# Changing a nanobody against the UPF0235 protein Slip_0824

The target was the UPF0235 protein Slip_0824 from Syntrophothermus: MNIQETERGIRFEVRVLPRASKNEVIGEVEGAVKIKLTAAPLEGEANQALISFLAKISGVARKNVTIIKGETSRHKLVEITGIDKTEFLKRTGLPG

The starting nanobody, numbered sequentially along its chain: EVQLVESGGGLVQAGGSLRLSCVASGIISSTSAMAWYRQPPGNERDWVATISPRRTNYADSVKGRFTVSRDNAKNTLYLQMNSLEPEDTATYYCWDLSDAIWGQGTLVTVSS

Every structure and binding outcome here came from computer prediction, and none was measured at the bench.

## S98→I

The first mutant, S98→I in the binder's CDR3, underperformed the starting design in silico by a wide margin. The serine had only grazed the target's K22, N23, E24, F53 and K56, and with isoleucine no reliable pose emerged. Perhaps a larger, hydrophobic side chain did not fit there. The starting sequence remained the working design.

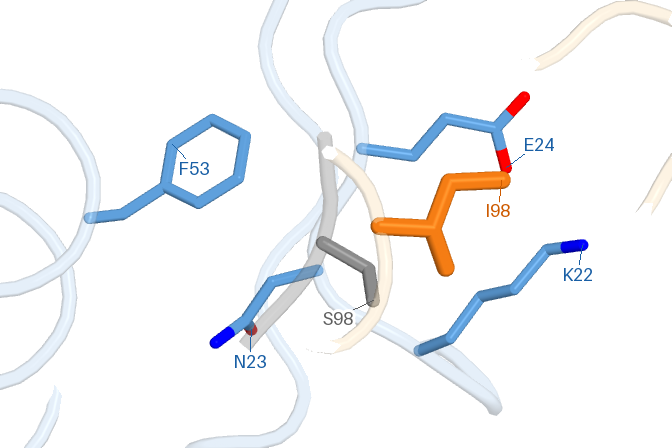
S98→I is shown near target K22, N23, E24 and F53, with the old side chain gray, the new one orange and the target's residues blue. Dashes in these pictures mark polar contacts in a single prediction; the text counts only contacts that most of the models share.

## S32→I and T50→E

Pairing S32→I in CDR1 with T50→E in CDR2 was predicted to impair binding severely. The binder's S32 had hydrogen-bonded to target E24, while its T50 had packed against target R91 and bonded to that residue's backbone. Both hydroxyls were now gone, and the complex could not be placed with confidence. Either change could have been responsible, and neither was kept.

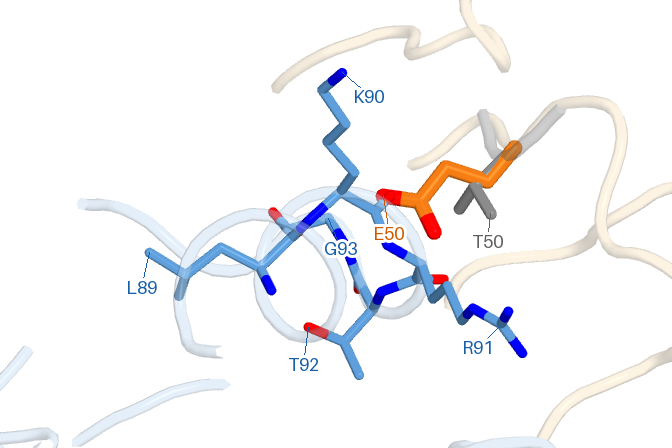
T50→E is laid onto the earlier design's pose, near target K90, R91 and T92.

## N57→F and D99→S

Next came N57→F in CDR2 with D99→S in CDR3, a mutant that greatly underperformed in silico. The binder's N57 had rested against target K90 and hydrogen-bonded to its backbone, which a phenylalanine side chain cannot do. The binder's D99 had packed on target N23 and bonded to it, including backbone to backbone. No dependable pose remained to separate the effects, and the working design stood.

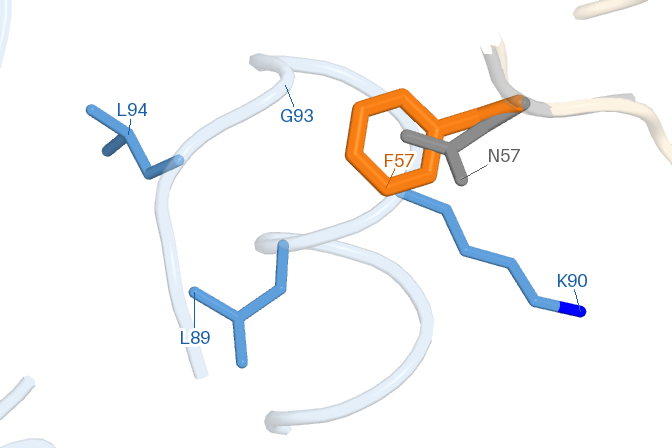
N57→F is laid onto the earlier design's pose, beside target K90 and G93.

## D99→E

On its own, the binder change D99→E was predicted to impair binding. Glutamate kept the negative charge but carried it one carbon farther out, which may have upset the aspartate's hydrogen bonding with target N23. That was only an inference, since the pose was uncertain. The change was dropped.

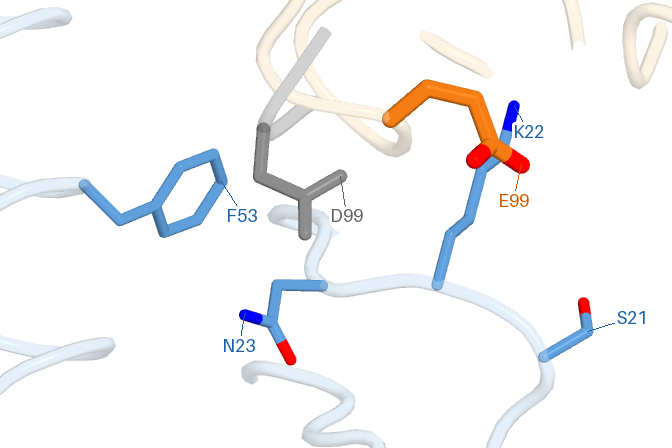
D99→E is laid onto the earlier design's pose, near target K22, N23 and F53.

## Y58→F

With Y58→F in CDR2, predicted binding stayed about the same. Both rings merely brushed target K90, so the tyrosine's hydroxyl apparently contributed little. The working design kept its tyrosine.

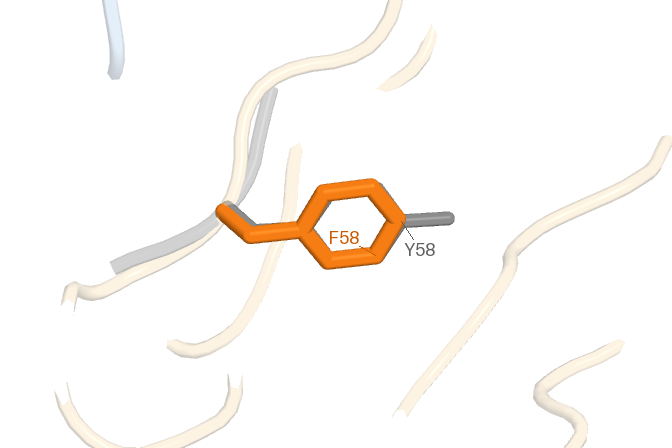
Y58→F is shown with no target residue close enough to be drawn.

## S52→T and W95→I

The mutant combining S52→T in CDR2 and W95→I in CDR3 outperformed the working design in silico. Threonine, like serine, only skimmed target G93. The tryptophan had packed on K56 and I57 in a target helix, whereas isoleucine hardly reached K56.

Elsewhere, the binder's framework Y37 now packed on target G59, and its R55 hydrogen-bonded to the backbone of target G93. Removing a bulky ring may have let the surfaces settle differently, though neither change was tested alone. This became the working design.

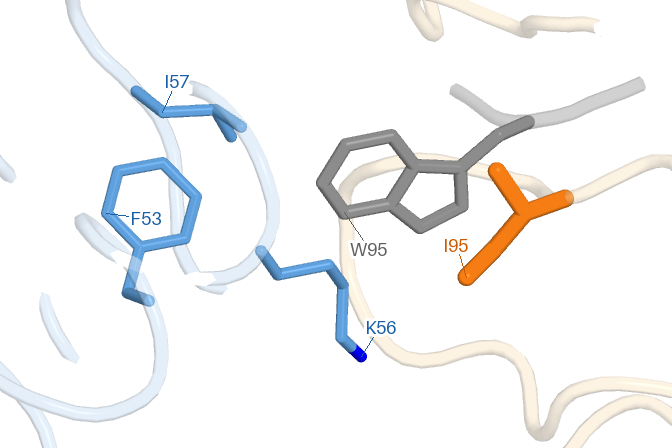
W95→I is shown beside target F53, K56 and I57.

## R55→Y and Y58→R

Two CDR2 changes, R55→Y and Y58→R, were together predicted to impair binding sharply. The first removed the arginine that had bonded to the backbone of target G93. The second put a positive charge where tyrosine had brushed target K90, possibly inviting repulsion. Without a trustworthy pose the cause stayed open, and the pair was discarded.

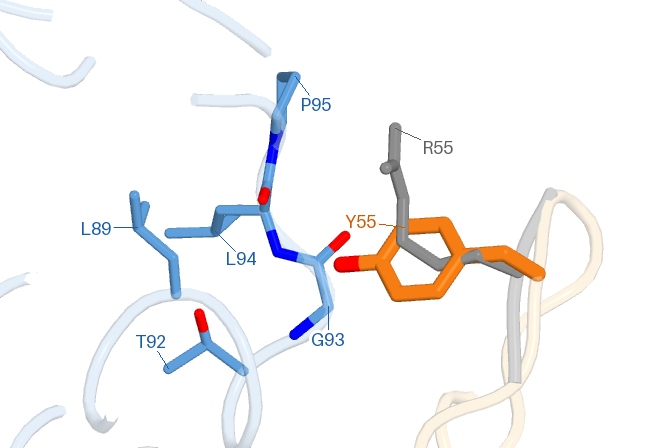
R55→Y is laid onto the earlier design's pose, near target G93, L94 and P95.

## N57→E

The single CDR2 change N57→E underperformed badly in silico. An acid beside target K90 might seem attractive, but the asparagine had been bonding to that lysine's backbone. Its amide can donate a hydrogen bond, which a charged carboxylate cannot, and this may be why no convincing pose was found. Asparagine stayed.

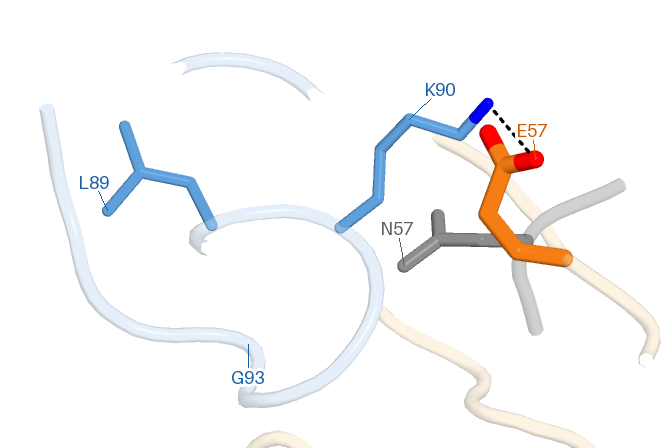
N57→E is shown near target L89, K90 and G93.

## T52→N

Predicted binding was impaired by T52→N in CDR2. Where threonine had scarcely touched target G93, asparagine hydrogen-bonded to its backbone, but the binder's R55 lost its own bond there. The new contact seemed to replace an existing one without adding anything useful, and threonine was retained.

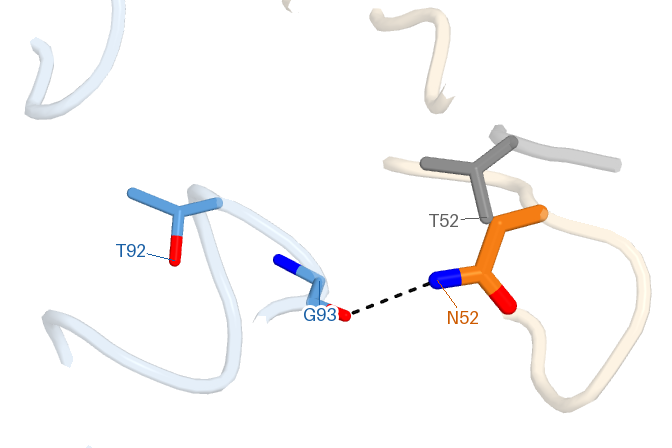
T52→N is shown beside target T92 and G93.

## N57→F and I95→W

Combining N57→F with the reversion I95→W gave a mutant that underperformed in silico. Phenylalanine packed on target K90 and G93 but lacked asparagine's backbone bond. Tryptophan again packed on target K56 and I57, and the binder's T52 gained packing on target G93.

Meanwhile, the binder's Y37 lost its packing on target G59, its L97 left target I57, and its R55 lost the bond to target G93. The large rings appeared to make their contacts at their neighbors' expense. Neither was adopted.

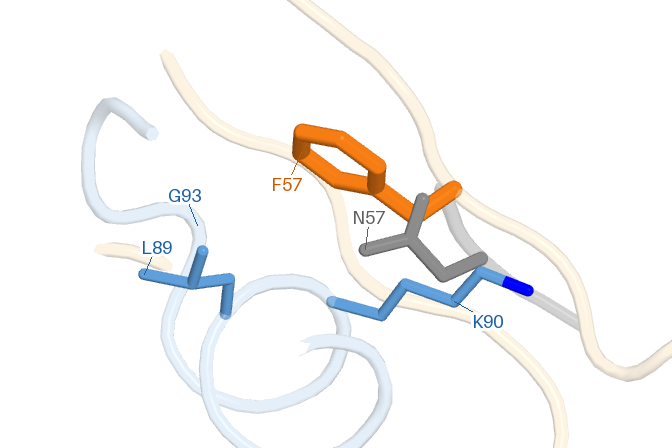
N57→F is shown near target L89, K90 and G93.

## D99→S

Made alone, D99→S in CDR3 was predicted to improve binding greatly. The aspartate's hydrogen bond to target N23 disappeared, and serine only lightly touched target N23, E24 and F53. Next door, however, the binder's S98 formed a backbone-to-backbone bond with V25 in a target strand. The binder's T50 also gained a bond to the backbone of target K90, and its T52 packed on target G93. These gains came despite the loss of the bond from binder R55 to target G93 and the salt bridge from binder D60 to target K90.

Removing an acid near target E24 may have let CDR3 lie against the strand. The result also cast suspicion on N57→F in the earlier pairing, although the background had since changed. This mutant became the working design.

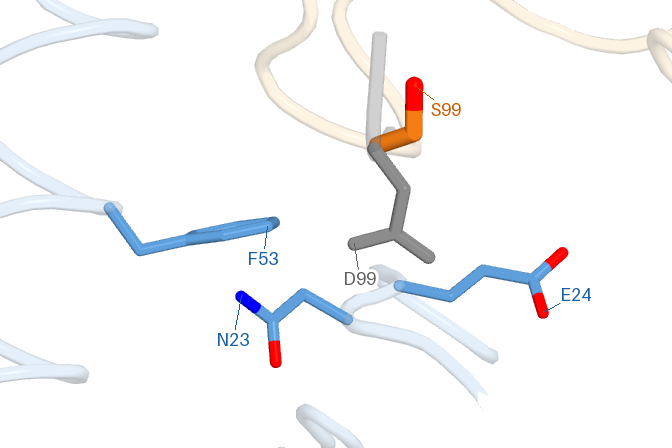
D99→S is shown near target N23, E24 and F53, with the old binder laid onto the new pose.

## I95→M and L97→F

In CDR3, I95→M with L97→F underperformed heavily in silico. Methionine packed on target K56 and I57, which isoleucine had only grazed, and phenylalanine added target R91 to leucine's contacts with I57 and T92. The binder's Y37 gained a bond to the backbone of target K56, and its D60 bridged to target K90 again.

Yet the bonds from binder S98 to target V25 and binder T50 to target K90 were lost, as was the packing of binder A100 on target K56. The added bulk plausibly pushed these apart, and the working design was left as it was.

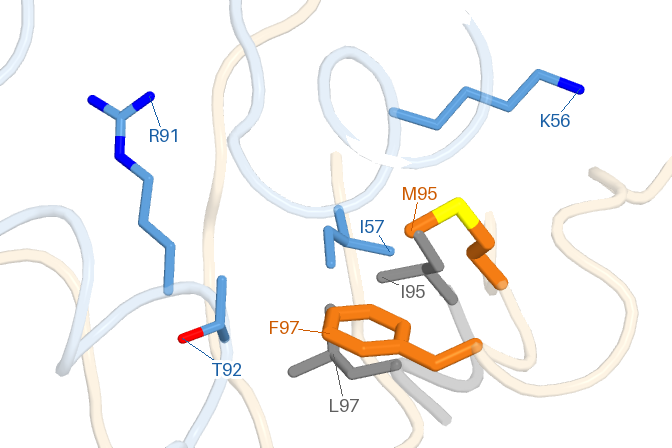
L97→F and I95→M are shown with target K56, I57, R91 and T92.

## S98→Y and S99→F

A large impairment of binding was predicted for the CDR3 changes S98→Y and S99→F. The pose shifted. Tyrosine packed on target G27 and L94, and its backbone paired with target K36 instead of V25. Phenylalanine also packed on K36, away from the serine's light contacts around target E24.

The binder's Y37 moved from target G59 to I57, its L97 lost target I57, and its T50 lost the bond to target K90. Binder R45 also came close to the like-charged target K56. The rings seemed to fit only in a less favorable arrangement, and both were rejected.

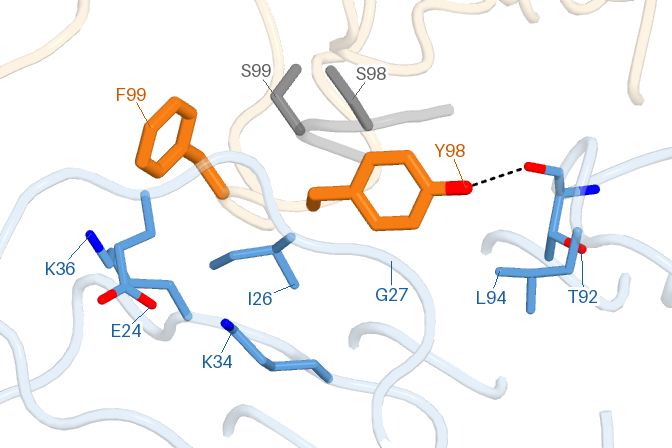
S98→Y and S99→F are shown among target residues including E24, G27, K36 and L94.

## R55→Y and S99→R

Together, R55→Y in CDR2 and S99→R in CDR3 outperformed the working design in silico. By now the binder's R55 had no consistent target contact, and tyrosine only brushed target G93 and L94. At binder position 99, serine's light touch gave way to an arginine that packed on target E24 and formed a salt bridge with it, despite lying near the positive target K22. Framework W102 gained a bond to the backbone of target K56.

The salt bridge offered the likeliest explanation, but neither change was isolated. Both entered the working design.

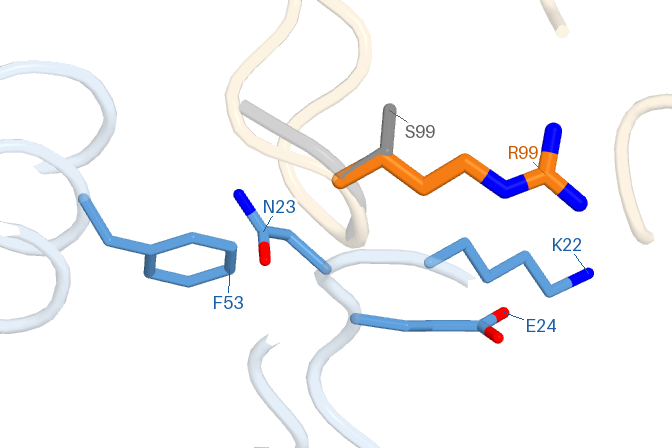
S99→R is shown with target K22, N23, E24 and F53.

## N57→F and R99→D

The binder changes N57→F and R99→D were predicted to impair binding drastically. One removed the amide that bonded to the backbone of target K90, and the other put an acid in place of target E24's salt-bridge partner. No reliable pose was obtained. Either loss could have mattered, and neither change went forward.

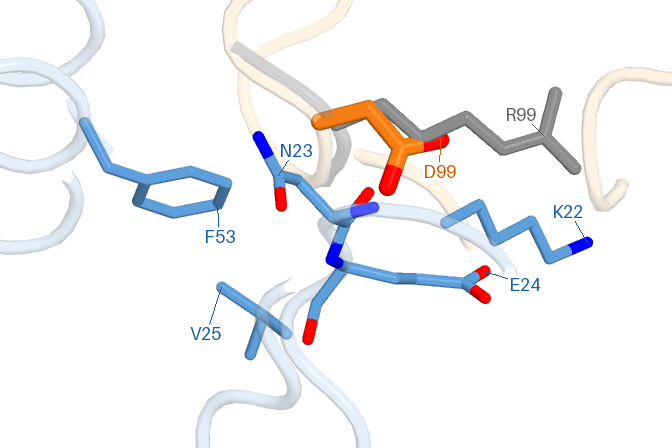
R99→D is laid onto the earlier design's pose, near target K22, N23 and E24.

## T50→A and Y55→F

Within CDR2, T50→A plus Y55→F underperformed by a long way in silico. Threonine had bonded to the backbones of target K90 and R91 and packed on R91, while tyrosine had only skimmed target G93 and L94. Each change removed a hydroxyl, and the threonine's looked the more costly, although an uncertain pose could not confirm it. The working design was unchanged.

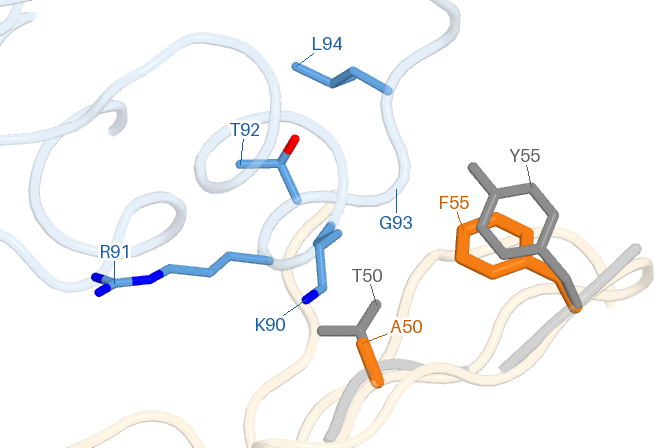
Y55→F and T50→A are laid onto the earlier design's pose, along target K90 to L94.

## T50→I and S98→W

For T50→I in CDR2 with S98→W in CDR3, the prediction was strongly impaired binding. Tryptophan kept the backbone pairing with target V25, packed on target V25, G93 and L94, and bonded to the backbone of target T92. Isoleucine, however, had none of threonine's hydrogen bonds and barely met the target from K90 to G93. The binder's Y37 and N57 also lost their bonds to the backbones of target G59 and K90, respectively. The extra packing apparently could not make up for these losses, and the pair was set aside.

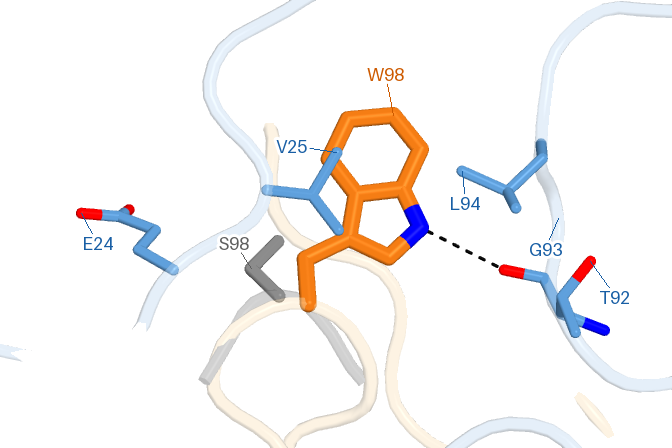
S98→W is shown with target E24, V25, T92, G93 and L94.

## Y58→H and A100→P

The mutant with Y58→H in CDR2 and A100→P in CDR3 underperformed severely in silico. The tyrosine had made no lasting target contact, whereas the alanine had packed on target F53 and K56. Proline restricts the backbone and may have distorted CDR3, but no credible pose was available to check this. Neither change was kept.

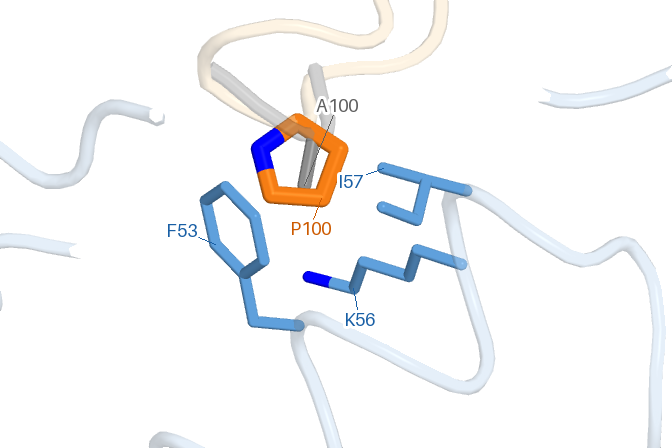
A100→P is laid onto the earlier design's pose, beside target F53, K56 and I57.

## The resulting design and the target's preferences

The best design carried S52→T, R55→Y, W95→I and D99→R, the last by way of serine. It far outperformed the starting nanobody in silico, with a confidently modelled interface.

Its sequence was: EVQLVESGGGLVQAGGSLRLSCVASGIISSTSAMAWYRQPPGNERDWVATITPRYTNYADSVKGRFTVSRDNAKNTLYLQMNSLEPEDTATYYCIDLSRAIWGQGTLVTVSS

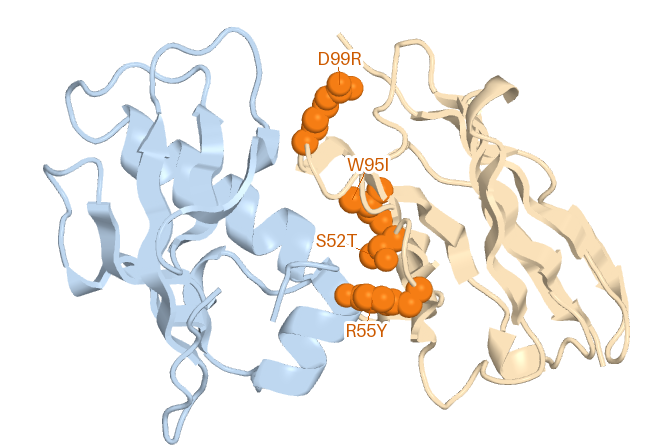
The whole final complex is shown with the target pale blue, the binder pale orange and the side chains that differ from the start as orange spheres.

At the helix end around target K90 and R91, the predictions favored small, neutral hydrogen-bonding side chains. The binder's T50 and N57 engaged the target backbone there, with framework W47 packing alongside. Every mutant that replaced T50 or N57 underperformed, though most carried a second change.

Around target F53, K56, I57 and G59, they favored modest nonpolar side chains in CDR3: isoleucine at binder position 95, leucine at 97 and alanine at 100. The framework aromatics Y37 and W102 supplied packing and bonds to the target backbone.

At the strand holding target E24 and V25, they favored a small serine at binder position 98, paired backbone to backbone with V25. At binder position 99, serine was preferred to aspartate, and the best design had an arginine reaching target E24.

The predictions argued against acids at binder positions 57 and 99, and against added bulk at 95, 97 and 98. Extra packing repeatedly failed to pay when it came with the loss of hydrogen bonds to the target's backbone.